# Substitutions at a nanobody interface with a GRAM domain-containing protein

The target was a GRAM domain-containing protein from Paenibacillaceae: MELSPSEYVVKERIPANLFRSVEAVGGRLTITNERLLFTPHMINIQTESVEINMADIVGVEKRNTMGLVPNGIKITNRYGSEFKFVVYKRAQLIELINQYRVYGMSPDSNRIY

The starting nanobody, numbered sequentially along its chain, was: QVQLVESGGGMVQPGGSLRLSCAASGFYSKHLEQSWVRRAPGKGPEWVSTIYTIHDSPDYADSVKGRFTISRDNAKNTLYLQMNSLKPEDTALYYCAKKRWNPLGAFDYWGQGTQVTVSS

Modelled complex:
Amino acid sequence: MELSPSEYVVKERIPANLFRSVEAVGGRLTITNERLLFTPHMINIQTESVEINMADIVGVEKRNTMGLVPNGIKITNRYGSEFKFVVYKRAQLIELINQYRVYGMSPDSNRIY
Amino acid sequence: QVQLVESGGGMVQPGGSLRLSCAASGFYSKHLEQSWVRRAPGKGPEWVSTIYTIHDSPDYADSVKGRFTISRDNAKNTLYLQMNSLKPEDTALYYCAKKRWNPLGAFDYWGQGTQVTVSS
Repeated sequence: MELSPSEYVVKERIPANLFRSVEAVGGRLTITNERLLFTPHMINIQTESVEINMADIVGVEKRNTMGLVPNGIKITNRYGSEFKFVVYKRAQLIELINQYRVYGMSPDSNRIY
Repeated sequence: QVQLVESGGGMVQPGGSLRLSCAASGFYSKHLEQSWVRRAPGKGPEWVSTIYTIHDSPDYADSVKGRFTISRDNAKNTLYLQMNSLKPEDTALYYCAKKRWNPLGAFDYWGQGTQVTVSS
């Protein structure tokens, strides 16, 4: 994985499943100060890495598997895409995402886009 | 346009309580999430808490969990932060922020902030 000059790894090799329609793809999440990167255990034409930039995230929501198991999150980006992950210790992941997505924001400028 | 006005800040002793309010005015639209963010002197922004549109299970930063409670009153278009057991490290300018979605992308709205000072 290639990092930009200002980018650093916050947490890596987080076991995760990414849900695509009716199937789940197993892999690992890496969190940097700038993005989330999901790397499937098997990369091929049908399964590719997924990158979610912190600046593009507009929502991070808890999702319980089958309504009961508290192990899922849904990340929504500014383009309307939704990324549904099942992870261990989701509360820690949510805190990291929320902290790094507010970094670089300026409360003194009203952003309207 | 939406305007956000924070209130309820002030000076309080350690262990005290304050309740912050964030009143929204203007056209009401669907919001994805509503948050409190604080900025201590000489520090960057720090996420405090978020409440979500579609469920009542908010999230908190570890540093405030158990002491702060985020809530909302949809009838009054108002977001709240109940702050208990306040500590000097909670001293900061507290902002509310709302995110909404439209076909052209997401919008961020910020208030001007309300000052909280915790000192002995």

All structures and outcomes came from computational prediction rather than measurement, and real binding may differ.

## The base of CDR3 and the neighboring CDR2

The first mutant carried K99→L in the nanobody's CDR3, where the lysine lay against target V58 and near the like charge of target R101. Predicted affinity fell steeply. No reliable binding mode remained, suggesting that the lysine's length or polar tip mattered more than any repulsion.

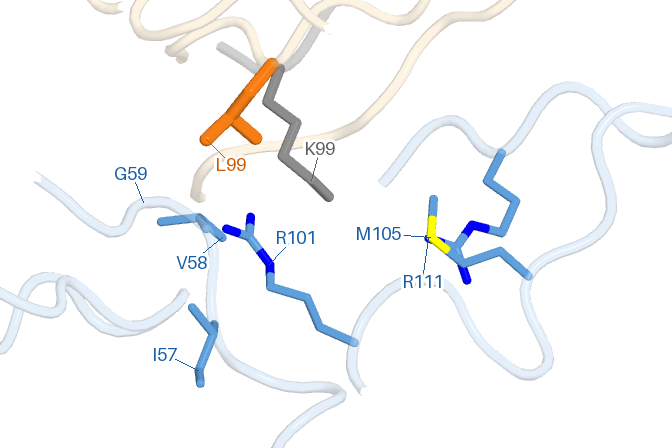
K99→L superposed on the parent pose near target V58 and R101, with the old side chain gray, the new one orange and target residues blue. In every panel, a dashed line is a polar contact in that particular model; the description keeps to bonds found in a majority of the models.

K99→F offered target V58 an aromatic ring in place of the same lysine. It was strongly disfavored by the calculation. The nanobody could not be placed with confidence, perhaps because a rigid ring could not follow the lysine's flexible path.

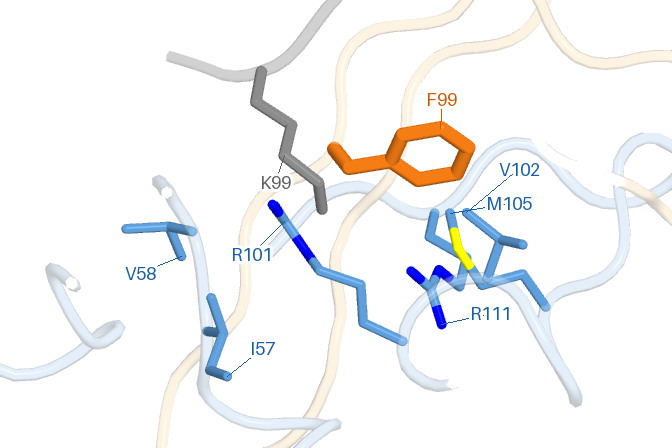
K99→F superposed on the parent pose near target V58, R101 and M105.

In CDR2, Y52→H replaced a tyrosine that touched target V60 and E61 and hydrogen-bonded to the V60 backbone. Predicted affinity rose sharply, and this mutant became the parent sequence. Histidine kept the hydrogen bond and the E61 contact. In the framework, P45 gained packing against target V102 and W110 gained hydrogen bonds to target S106 and N110, while D62 lost its packing against target E95. The smaller ring may have let the whole nanobody settle more closely.

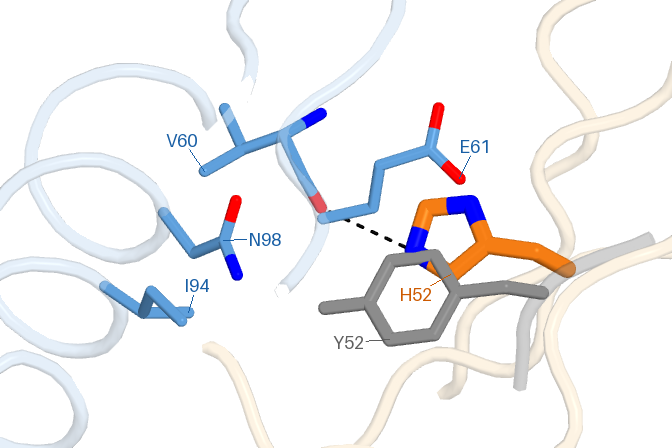
Y52→H beside target V60, E61, I94 and N98.

K99→L was then tested alongside H52, with the lysine still resting on target V58. The mutant greatly underperformed in silico. Again no dependable complex emerged, so the preference for lysine appeared to hold with either residue at position 52.

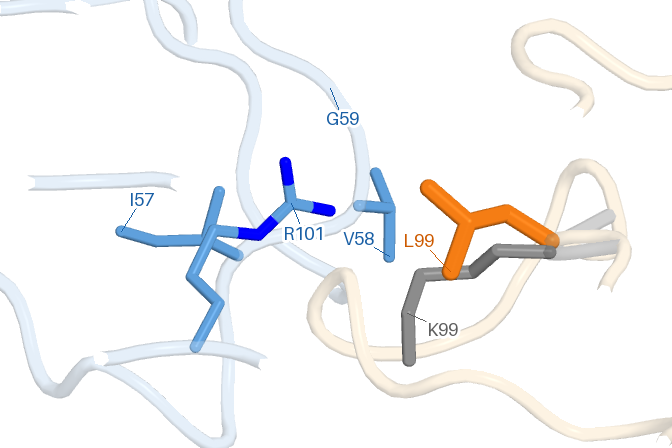
K99→L superposed on the parent pose near target I57, V58 and G59.

K30→H + K99→L combined that change at the target V58 contact with replacement of a CDR1 lysine that had no lasting partner. The pair was predicted to be very harmful. Its placement was uncertain, a result for which L99 alone was probably sufficient.

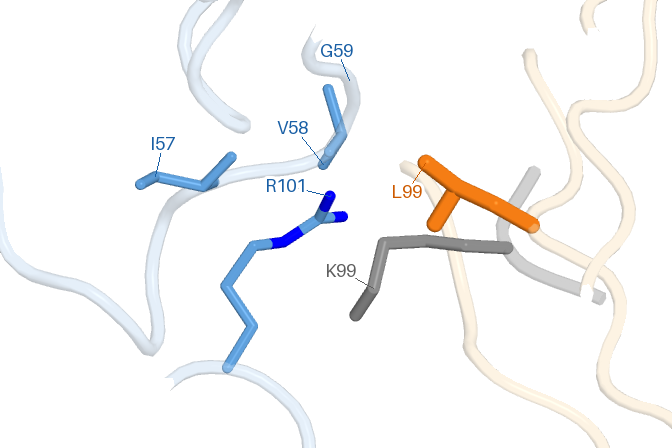
K99→L superposed on the parent pose near target V58, G59 and R101.

## CDR3 and the target loops

S29→Y + D108→F altered a CDR1 serine without steady contacts and a CDR3 aspartate that formed a salt bridge with target R111. Predicted affinity fell markedly. F108 met target M105 and K99 bonded to the target I57 backbone, but W101 lost its contact with target G80, and W110 its bond to target N110. The new contacts apparently did not repay these losses and the missing salt bridge.

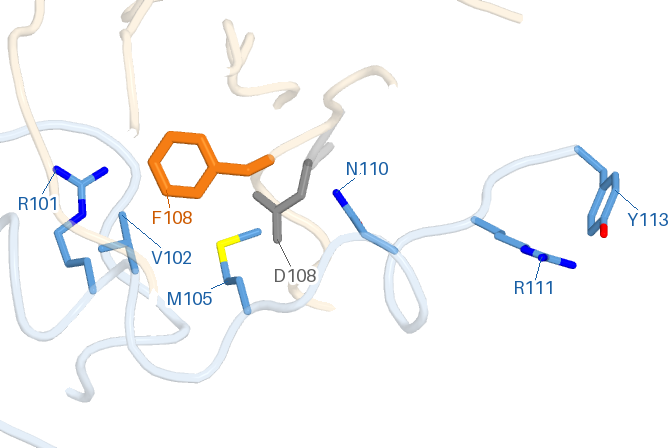
D108→F among target M105, N110 and R111.

K99→Y + D108→Y put tyrosines at the contacts with target V58 and R111. The calculation strongly disfavored the combination. It yielded no credible pose, and either the bulk at position 99 or the lost charge at 108 could have been responsible.

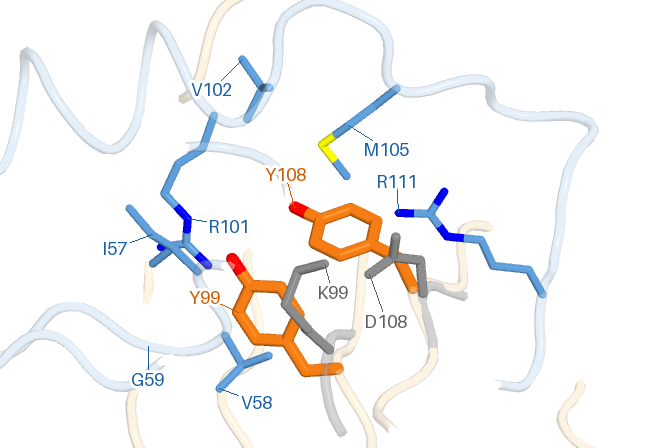
K99→Y + D108→Y superposed on the parent pose near target V58, M105 and R111.

W101→Y + Y109→L changed two CDR3 aromatics. The tryptophan lay across target V58, R78 and G80 and bonded to the R78 backbone, while the tyrosine touched target N110. This mutant underperformed in silico. Y101 only grazed target V58, N77 and G80, and L109 found no steady partner. The smaller side chains probably covered the surface less well, although their effects were not separated.

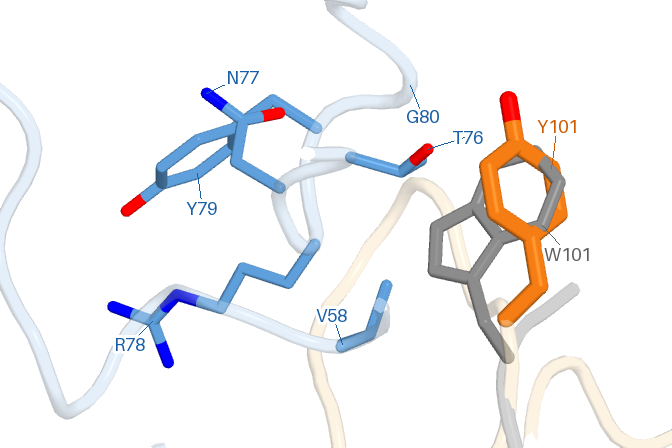
W101→Y beside target V58, N77, R78 and G80.

D108→F alone removed the carboxylate paired with target R111. Predicted affinity fell far below that of the parent sequence. No well-defined complex was obtained, implying that the salt bridge was important in this background.

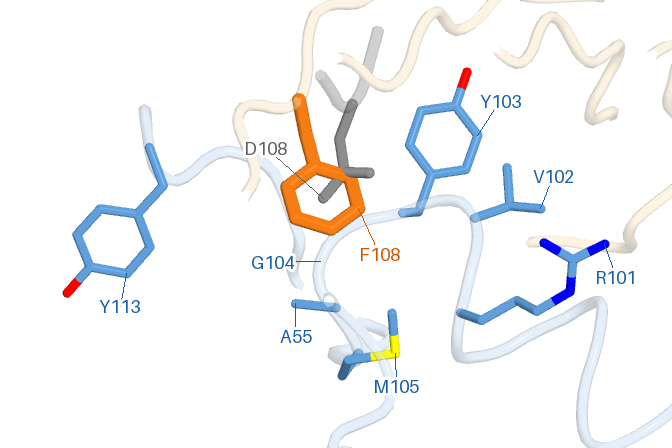
D108→F near target R101, M105 and Y113.

A97→R + Y109→M replaced CDR3 residues that brushed target M105 and rested on target N110, respectively. The pair was predicted to be severely harmful. R97 sat near target R101, M109 made no lasting contact, and W110 lost its hold on target S106. Repulsion between the arginines was a plausible contributor, as was the lost aromatic packing.

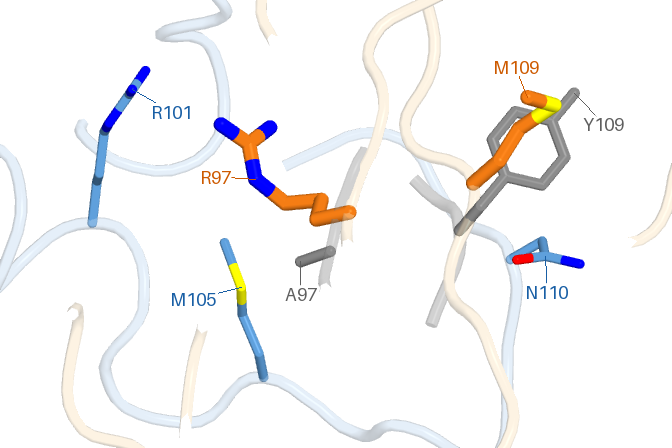
A97→R + Y109→M near target R101, M105 and N110.

## The framework against the target helix

W47→L shortened a framework residue that covered target E95, N98 and V102 and made a backbone hydrogen bond to target Q99. The mutant underperformed badly in silico. The nanobody had no settled orientation, presumably because leucine could not span the helix surface as the broad indole had.

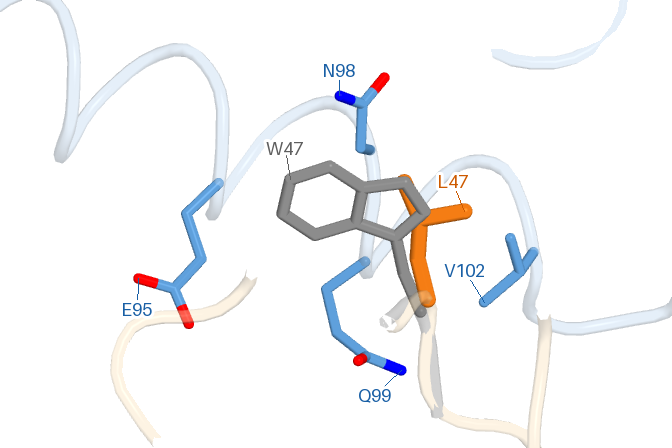
W47→L superposed on the parent pose near target E95, N98, Q99 and V102.

## The middle of CDR3 and its flanks

K99→W + G105→Y introduced large rings at the lysine touching target V58 and at a glycine that skimmed target Y113. Predicted affinity fell sharply. No trustworthy pose remained, as with every other replacement of K99, so the tyrosine's own effect could not be judged.

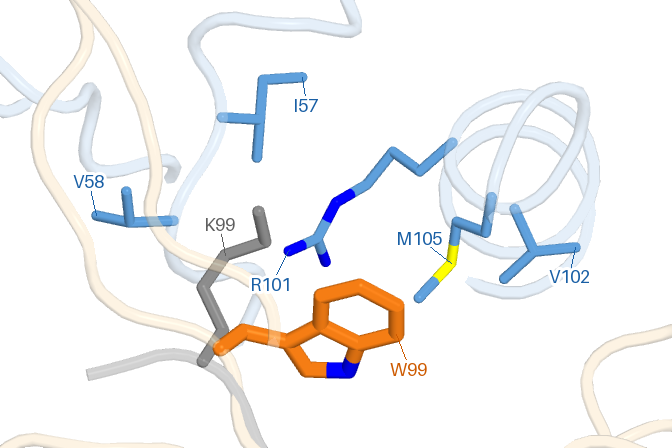
K99→W superposed on the parent pose near target V58, R101 and M105.

G105→E placed an acidic side chain at that marginal contact with target Y113. It was predicted to be harmless but offered no clear gain, and the parent sequence was retained. E105 had no steady partner, which may explain the tolerance. Elsewhere, E33 newly touched target G59, and R39 touched target P107.

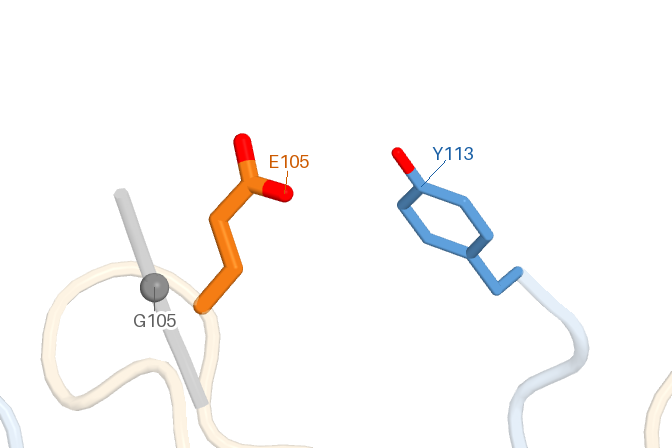
G105→E beside target Y113.

G105→S + F107→D changed the same glycine and a phenylalanine that leaned on target I112. The pair was heavily disfavored by the calculation. The complex became indeterminate, more plausibly from putting charge at a hydrophobic contact than from adding serine, though neither substitution was isolated.

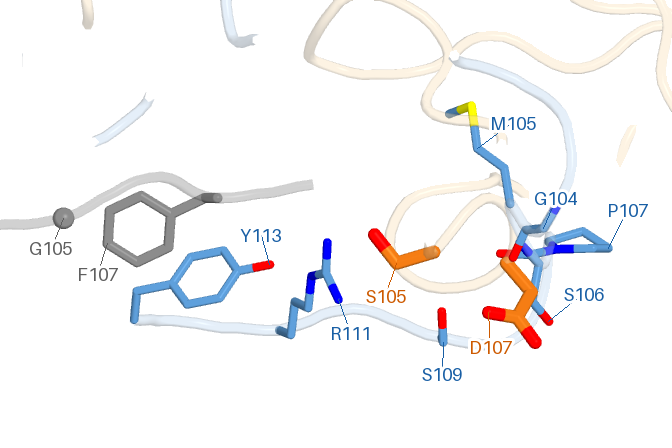
G105→S + F107→D superposed on the parent pose near target M105, R111 and Y113.

G105→E + D108→F combined substitutions at the glancing contact with target Y113 and the salt bridge to target R111. This mutant outperformed in silico and became the parent sequence. F108 lay against target M105, and E105 lightly touched target R78. L32 gained packing against target T76, K99 bonded to the target A55 backbone, and the P103 backbone bonded to target R78, while W110 lost its bond to target N110. Since G105→E alone was neutral and D108→F alone very harmful in the predictions, the benefit required both. Glutamate may have restored the loop's negative charge or favored a conformation that accommodated the ring.

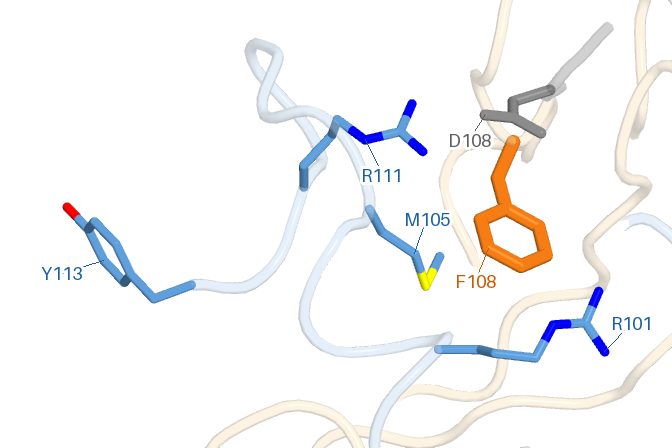
D108→F among target R101, M105, R111 and Y113.

W101→P + N102→S replaced an asparagine that grazed target R78 and the tryptophan, which now covered target V58, T76, R78 and G80 and bonded to the N77 and R78 backbones. Predicted affinity was essentially unchanged, and the pair was not carried forward. P101 touched only target V58, and S102 still grazed target R78. H52 regained a bond to the target V60 backbone, while S57 lost one to target K62. These contacts did not explain why losing the tryptophan cost so little.

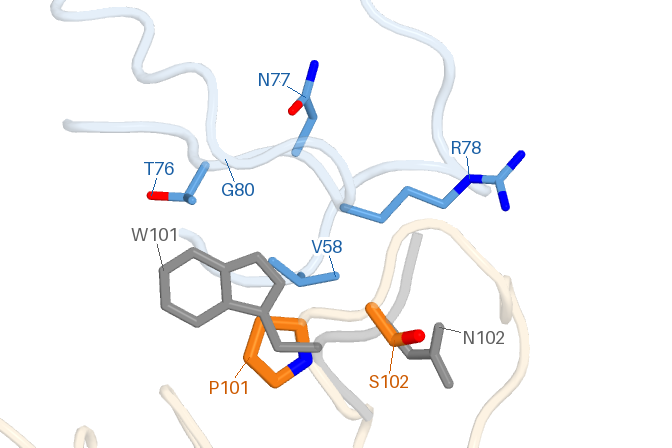
W101→P + N102→S beside target V58, T76, N77, R78 and G80.

## The interface as a whole

The best design carried Y52→H + G105→E + D108→F, had a confidently modelled interface and far outperformed the starting nanobody in silico. Its sequence was: QVQLVESGGGMVQPGGSLRLSCAASGFYSKHLEQSWVRRAPGKGPEWVSTIHTIHDSPDYADSVKGRFTISRDNAKNTLYLQMNSLKPEDTALYYCAKKRWNPLEAFFYWGQGTQVTVSS

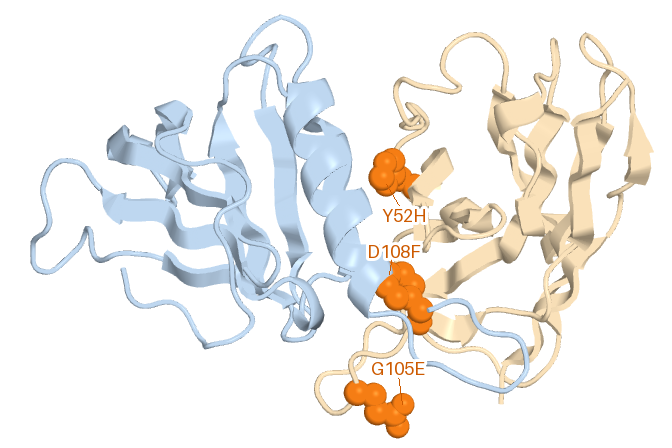
The final complex, with the target pale blue, the nanobody pale orange and side chains differing from the start as orange spheres.

The predictions favored a binder with a broad aromatic, W47, on the target helix around N98, a long, flexible K99 beside target V58, and histidine rather than tyrosine at position 52 beside target E61. Salt bridges from E33 to target R101 and from D59 to target K62 also supported the modelled interface, as did W110 against target M105, although these positions were never varied. Position 108 suited either aspartate paired with target R111 or, better, phenylalanine on target M105, but the latter only alongside E105. W101 covered the target loop around R78, yet could give way to proline when accompanied by S102.

The calculation disfavored leucine or aromatics at position 99, leucine at 47, and F108 without E105. On the weaker evidence of paired substitutions, it also argued against arginine at 97, aspartate at 107, tyrosine at 101 and aliphatic replacements for Y109.